User: How can a binder cover a surface where greasy side chains lie among charged ones and a strand offers bare backbone for hydrogen bonding? That is the problem posed by this site on a Tox-URI2 domain-containing protein from Saprospirales.

Target: MHRNSNQNQEPHHLYEVWDNQEEEVFKYGISSEPIEEDGLSKRIKEQLRDMNLAVGWLRYIARILLTSIMGRLKAKELEDEHMDAFELEKGRLPRGNLKRNRKK

Starting minibinder: NPYSDSFVSGVVKEIDILEKRFKVPPSESSKYKDKLKEAIDSAKSSKDLVELLEKVFNEFEKEFGEKYGISPEEYKFYKKNFLIFVKFLIEEL

The predicted pose of the binder on its target:
Amino acid sequence: MHRNSNQNQEPHHLYEVWDNQEEEVFKYGISSEPIEEDGLSKRIKEQLRDMNLAVGWLRYIARILLTSIMGRLKAKELEDEHMDAFELEKGRLPRGNLKRNRKK
Amino acid sequence: NPYSDSFVSGVVKEIDILEKRFKVPPSESSKYKDKLKEAIDSAKSSKDLVELLEKVFNEFEKEFGEKYGISPEEYKFYKKNFLIFVKFLIEEL
């Protein structure tokens, strides 16, 4: 709850999940969980585990795009910017992003 | 070997992913599927398997990296995600 609050001031990172089958970004995401020794945070790895084990191959890969984003509100703004760029190119949001964070 | 056909199939599919991403001709890279199978067949432990599979990834980069202009940074992300995936597969056994 507090981690998902706009008042969360912890460092955030922005990441993408790439779909090797459709050859496009599946989703953008943000997290304030620590980045671990293998270069990904626990939240990202849990998503990869669930998604890739379900299909039986490395369909989805993740990368961290930006780090040290101070606060959830700023992280949401950067996430929306990435979704905007995706929509400009593809005519829709990424399949794993249900909606933008901002209303316009 | 103790690993299912599904496990082996999932691991060797990585070569298709790399070929597609880095535009390496399958005629040159298909031998790497056999190298992954050999790593799986020869591994003496889970730790050994991860090390052997990483070695195959490093050999792929050594052979094709300069030839096909593969970004080392981009390759590192594919290798990182693959090794994490292998660890998840091992945990399922």

Expert: The binder uses two helices. Helix 4 runs across a target helix bearing K45, L48, R49 and L53 and reaches the strand at I61 to R63, while helix 1 meets the target's W57, L58 and E23. All structures and binding effects here are computed, not measured. Each trial is compared with the incumbent, the best design so far.

User: What does N81F do?

Expert: Predicted binding is greatly reduced. Binder N81 rests against target I61 and hydrogen-bonds to the backbone of A62. Phenylalanine is bulkier and its side chain cannot make that bond, which may explain why the variant has no reliable placement.

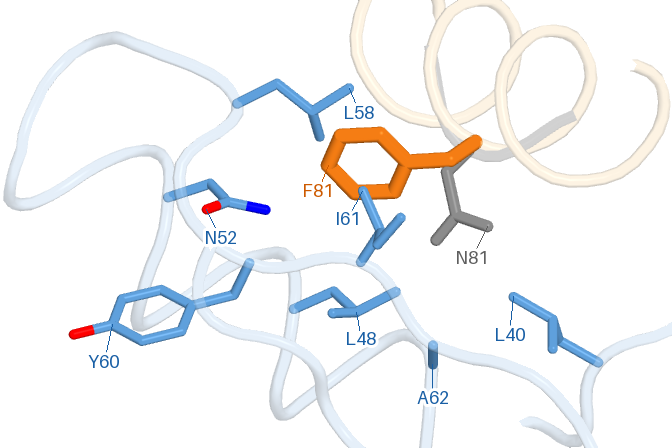
N81F overlaid on the incumbent's pose near target I61 and A62, with the old side chain gray, the new one orange and target residues blue. Only one of the repeated predictions is pictured each time, with dashes for its possible hydrogen bonds; only those that persist from model to model count as bonds in the text.

User: And F82W, next door?

Expert: This is expected to hurt badly. Either ring touches target L58, but binder Y78, K80 and F88 lose touch with target I61, D38 and L53, respectively. Helix 1 gains contacts with target L58 and N20, so the larger indole may shift the binder at the expense of helix 4.

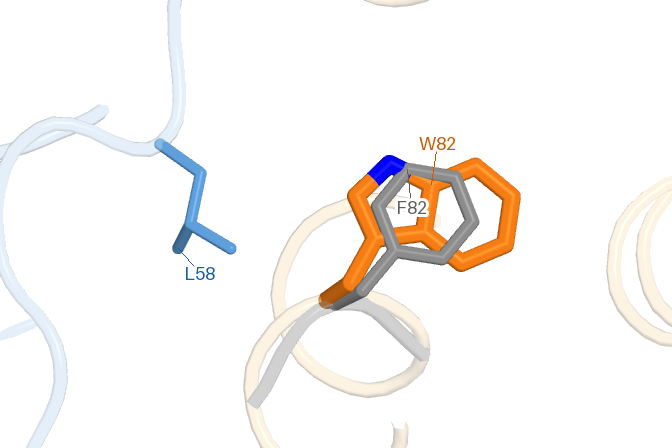
F82W beside target L58.

User: What about F88E?

Expert: It is predicted to destabilize the complex. Binder F88 lies across target K45, L48, R49 and L53, whereas glutamate touches only R49, and binder E91 loses its salt bridge to that arginine. Despite its positive charges, this patch seems to act as a nonpolar surface built from leucines and the carbon stems of lysine and arginine.

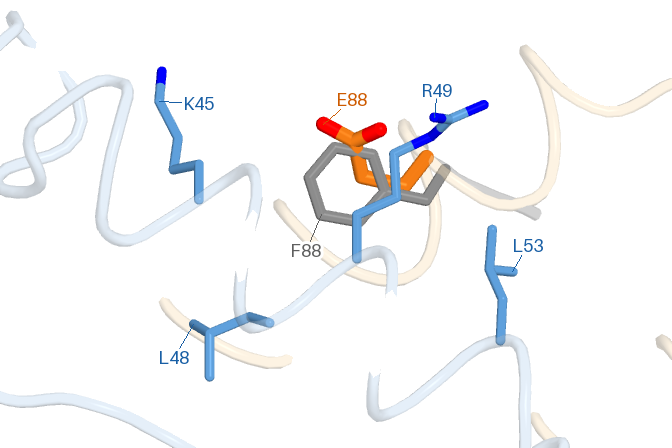
F88E with target K45, L48, R49 and L53.

User: How does F88Y compare?

Expert: Predicted binding is reduced relative to the incumbent. Tyrosine keeps the aromatic ring, yet it too retains only target R49. Its hydroxyl may be hard to accommodate where the phenylalanine sits.

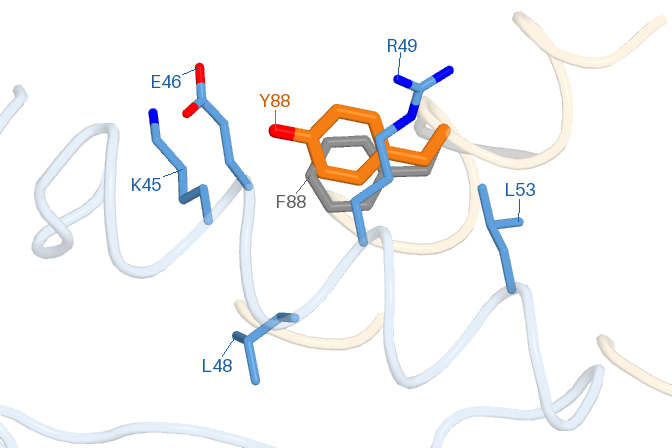
F88Y with target K45, E46, L48, R49 and L53.

User: What happens with K20R in helix 1?

Expert: Predicted binding is improved, and this variant becomes the incumbent. Arginine preserves the packing and salt bridge with target E23 and adds a hydrogen bond to the backbone of Q21, although binder L89 slips off target L53. The extra donors of the guanidinium group plausibly help, but the backbone bond does not persist in later models.

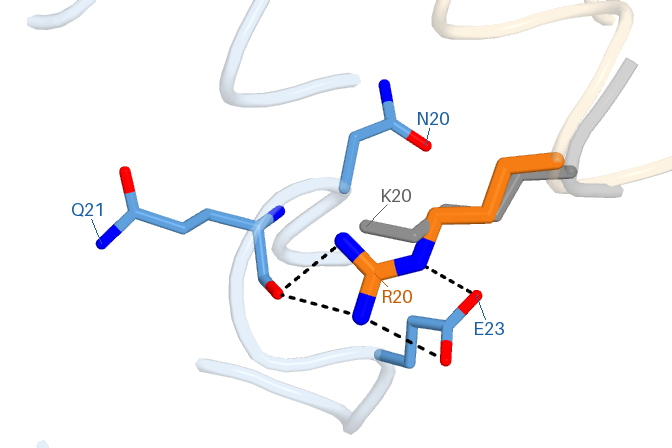
K20R near target N20, Q21 and E23.

User: And F77V in helix 4?

Expert: It is expected to help, so it is carried forward with K20R. The phenylalanine touches target A62 and R63; valine keeps only R63, while binder N81 gains contact with target L58. A smaller side chain may let the helix settle more comfortably against the strand.

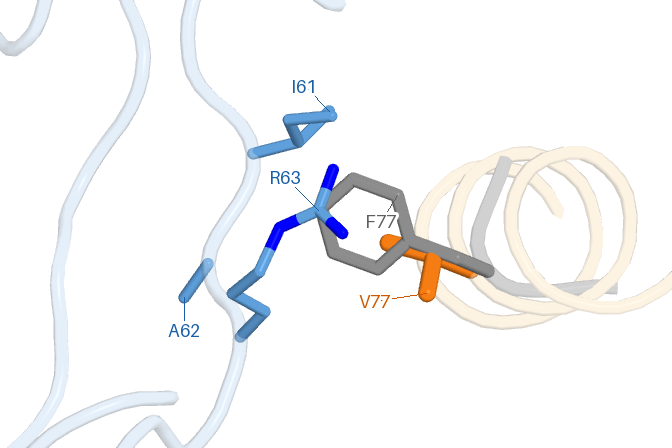
F77V beside target I61, A62 and R63.

User: What comes of E14V+L93E?

Expert: The pair is predicted to stabilize the complex, and both substitutions join the incumbent. Binder position 14 only grazes target L58 before and after, and position 93, at the chain's end, has no lasting contact either way. Elsewhere, binder F82 gains contact with target L58 as N81 loses it. These shifts do not clearly explain the gain, and neither substitution can be credited alone.

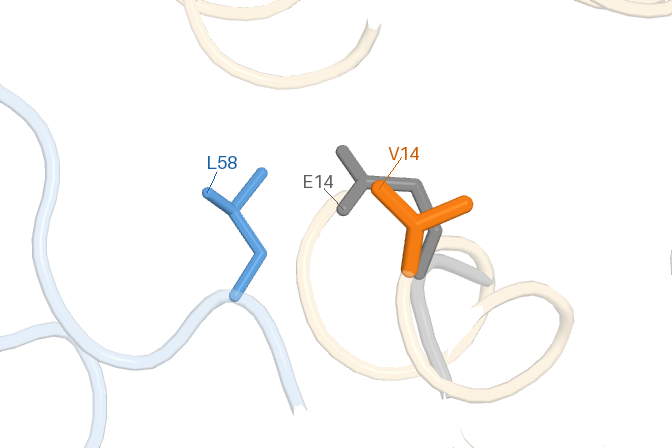
E14V near target L58.

User: How about N81L+F85R?

Expert: Predicted binding is sharply reduced, with no dependable bound arrangement. Leucine cannot reproduce the hydrogen bond from binder N81 to target A62, and arginine puts a charge where F85 nestles against target N52, W57 and L58. Either could be damaging, and this trial does not separate them.

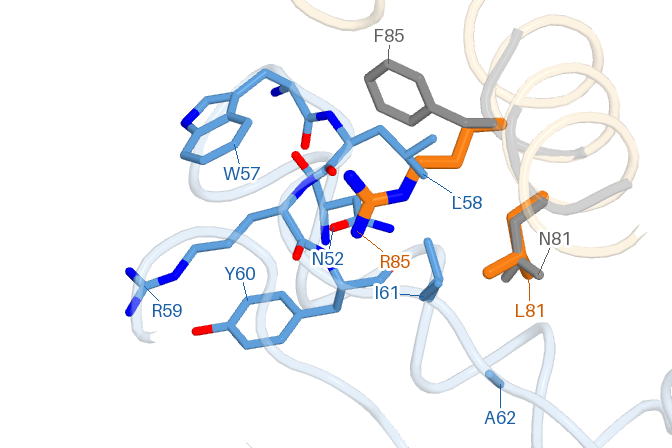
N81L+F85R overlaid on the incumbent's pose, near target N52, W57, L58, I61 and A62.

User: What does E92A do?

Expert: Predicted binding is essentially unchanged, so the incumbent stays. Binder E92 forms a salt bridge with target R49 in the starting design, but in the incumbent it simply leans on L53. Alanine does that too, suggesting that the carboxylate is dispensable.

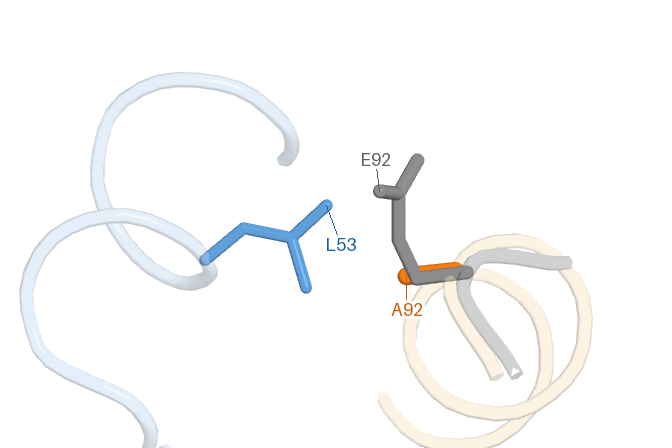
E92A beside target L53.

User: And K13Y?

Expert: It is expected to make little difference and is not kept. Lysine and tyrosine at this helix 1 position both lie against target W57. The carbon chain of lysine may already supply what the indole needs.

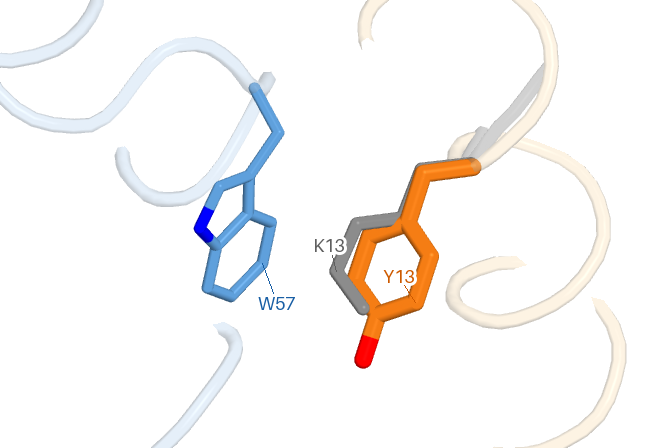
K13Y beside target W57.

User: What about L89F?

Expert: The complex is predicted to be about as stable as before, and leucine stays. Binder L89 only brushes target L53, whereas phenylalanine sits against both L53 and G56. However, binder F88 loses target L48 and L53, so the gain and loss may cancel.

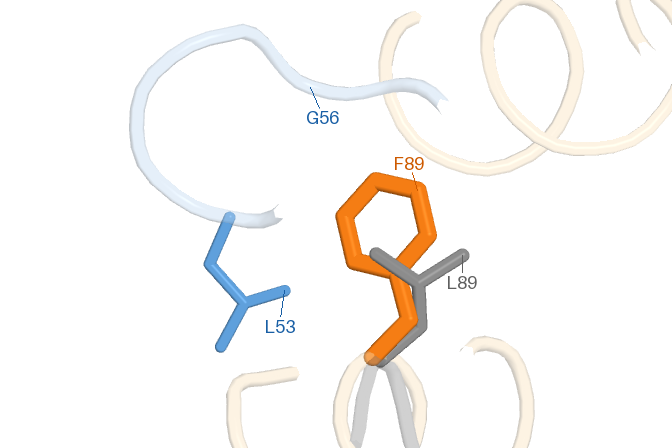
L89F with target L53 and G56.

User: How does K13M fare?

Expert: Predicted binding holds roughly level, leaving the incumbent in place. Methionine meets target W57 as lysine and tyrosine do, so neither a charge nor a ring appears necessary there.

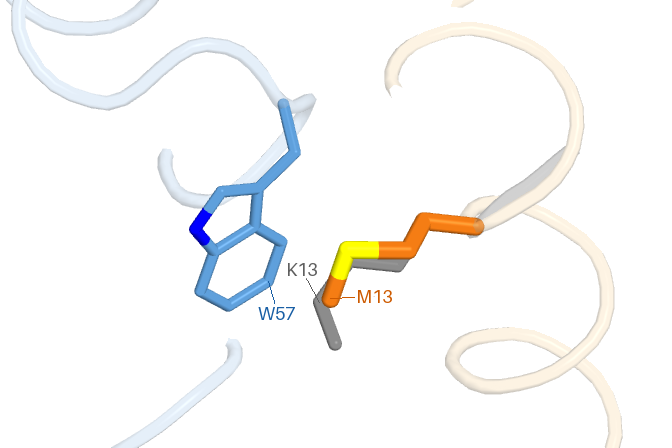
K13M beside target W57.

User: And F88M?

Expert: This is expected to be about neutral and is not adopted. Methionine keeps target K45 and R49 while giving up L48 and L53. Glutamate and tyrosine also lose K45 and bring polar ends, so nonpolar contact along the stems of target K45 and R49 may matter more than aromaticity or reaching the leucines.

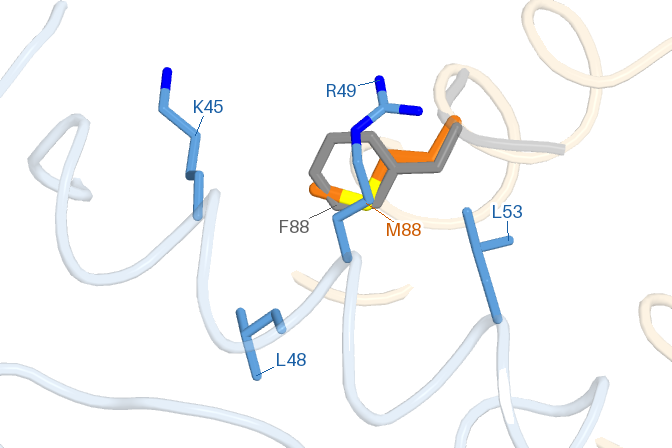
F88M with target K45, L48, R49 and L53.

User: What is the result of G10Y+Y78N?

Expert: Together they are predicted to destabilize the complex severely, and the binder's placement becomes uncertain. In the incumbent, Y78 hydrogen-bonds to target N20 and lies on I61, a span that asparagine is probably too short to cover. Binder G10 skims target W57 and G56, where tyrosine might be crowded. The share of each is unknown.

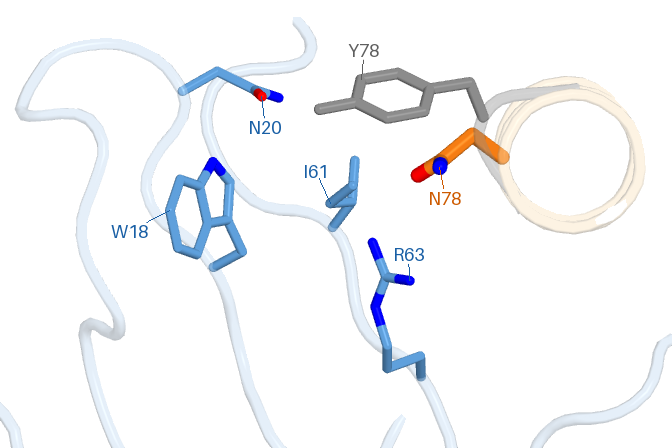
Y78N overlaid on the incumbent's pose, near target W18, N20, I61 and R63.

User: What about I17E+R20G?

Expert: The combination is expected to hurt greatly, and no convincing complex emerges. Binder I17 fits against target N20, W57 and L58, where glutamate would bring charge into largely nonpolar surroundings. Glycine removes the salt bridge from binder R20 to target E23 and may also loosen helix 1. Either or both could be responsible.

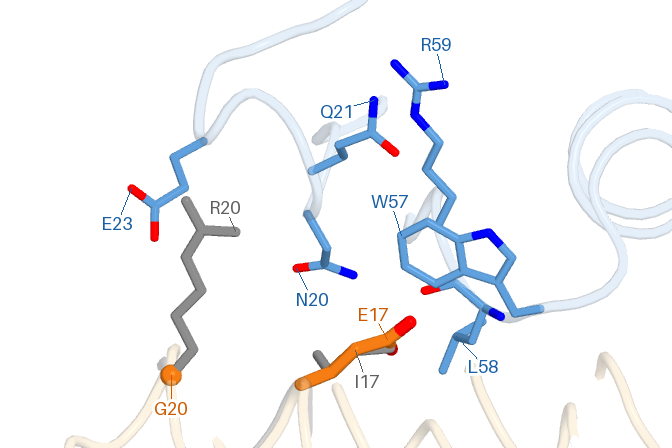
I17E+R20G overlaid on the incumbent's pose, near target N20, E23, W57 and L58.

User: And E74D+I84L?

Expert: Predicted binding is about the same, so neither is kept. The shorter acid at binder position 74 still pairs with target R63. Binder I84 touches target D38, L40 and K45, while leucine keeps only K45. New contacts from binder F85 to target G56 and from binder L89 to target L53 may compensate.

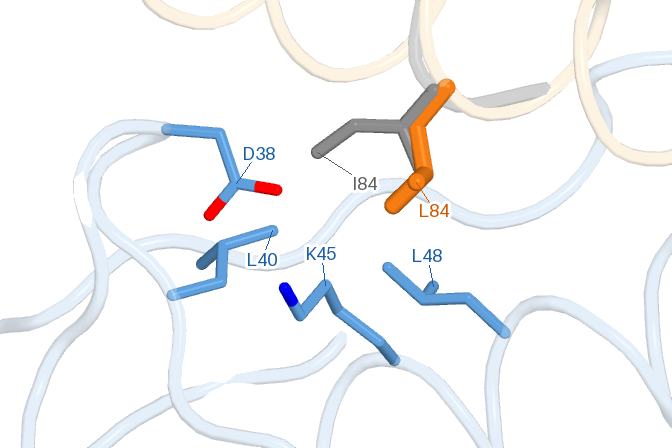
I84L with target D38, L40, K45 and L48.

User: Which design ranks best overall?

Expert: The one carrying E14V+K20R+F77V+L93E. Its predicted binding is greatly improved over the start, and its interface is modelled with confidence.

Its sequence: NPYSDSFVSGVVKVIDILERRFKVPPSESSKYKDKLKEAIDSAKSSKDLVELLEKVFNEFEKEFGEKYGISPEEYKVYKKNFLIFVKFLIEEE

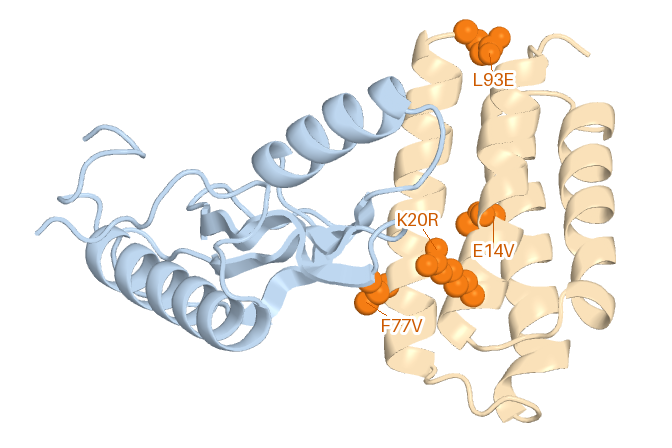
The whole final complex, with the target pale blue, the binder pale orange and side chains that differ from the start as orange spheres.

User: What does this target want from a binder?

Expert: The predictions favor a nonpolar core with well-placed polar groups. Single substitutions give the clearest evidence, all for binder positions: asparagine at 81 to bond with the backbone of target A62, phenylalanine at 82 against target L58, and phenylalanine or methionine at 88 along target K45 and R49. They also favor valine over phenylalanine at 77, beside target R63, and arginine over lysine at 20, facing target E23.

Paired substitutions suggest, less directly, keeping binder I17 and F85 against target W57 and L58, and binder Y78 between target N20 and I61. Binder positions 13, 89 and 92 tolerate the replacements tried, as do 74 and 84 together.

The predictions disfavor larger rings at binder positions 81 and 82, polar ends at 88 and, more tentatively, charges at 17 or 85, where the binder covers the target's hydrophobic loop.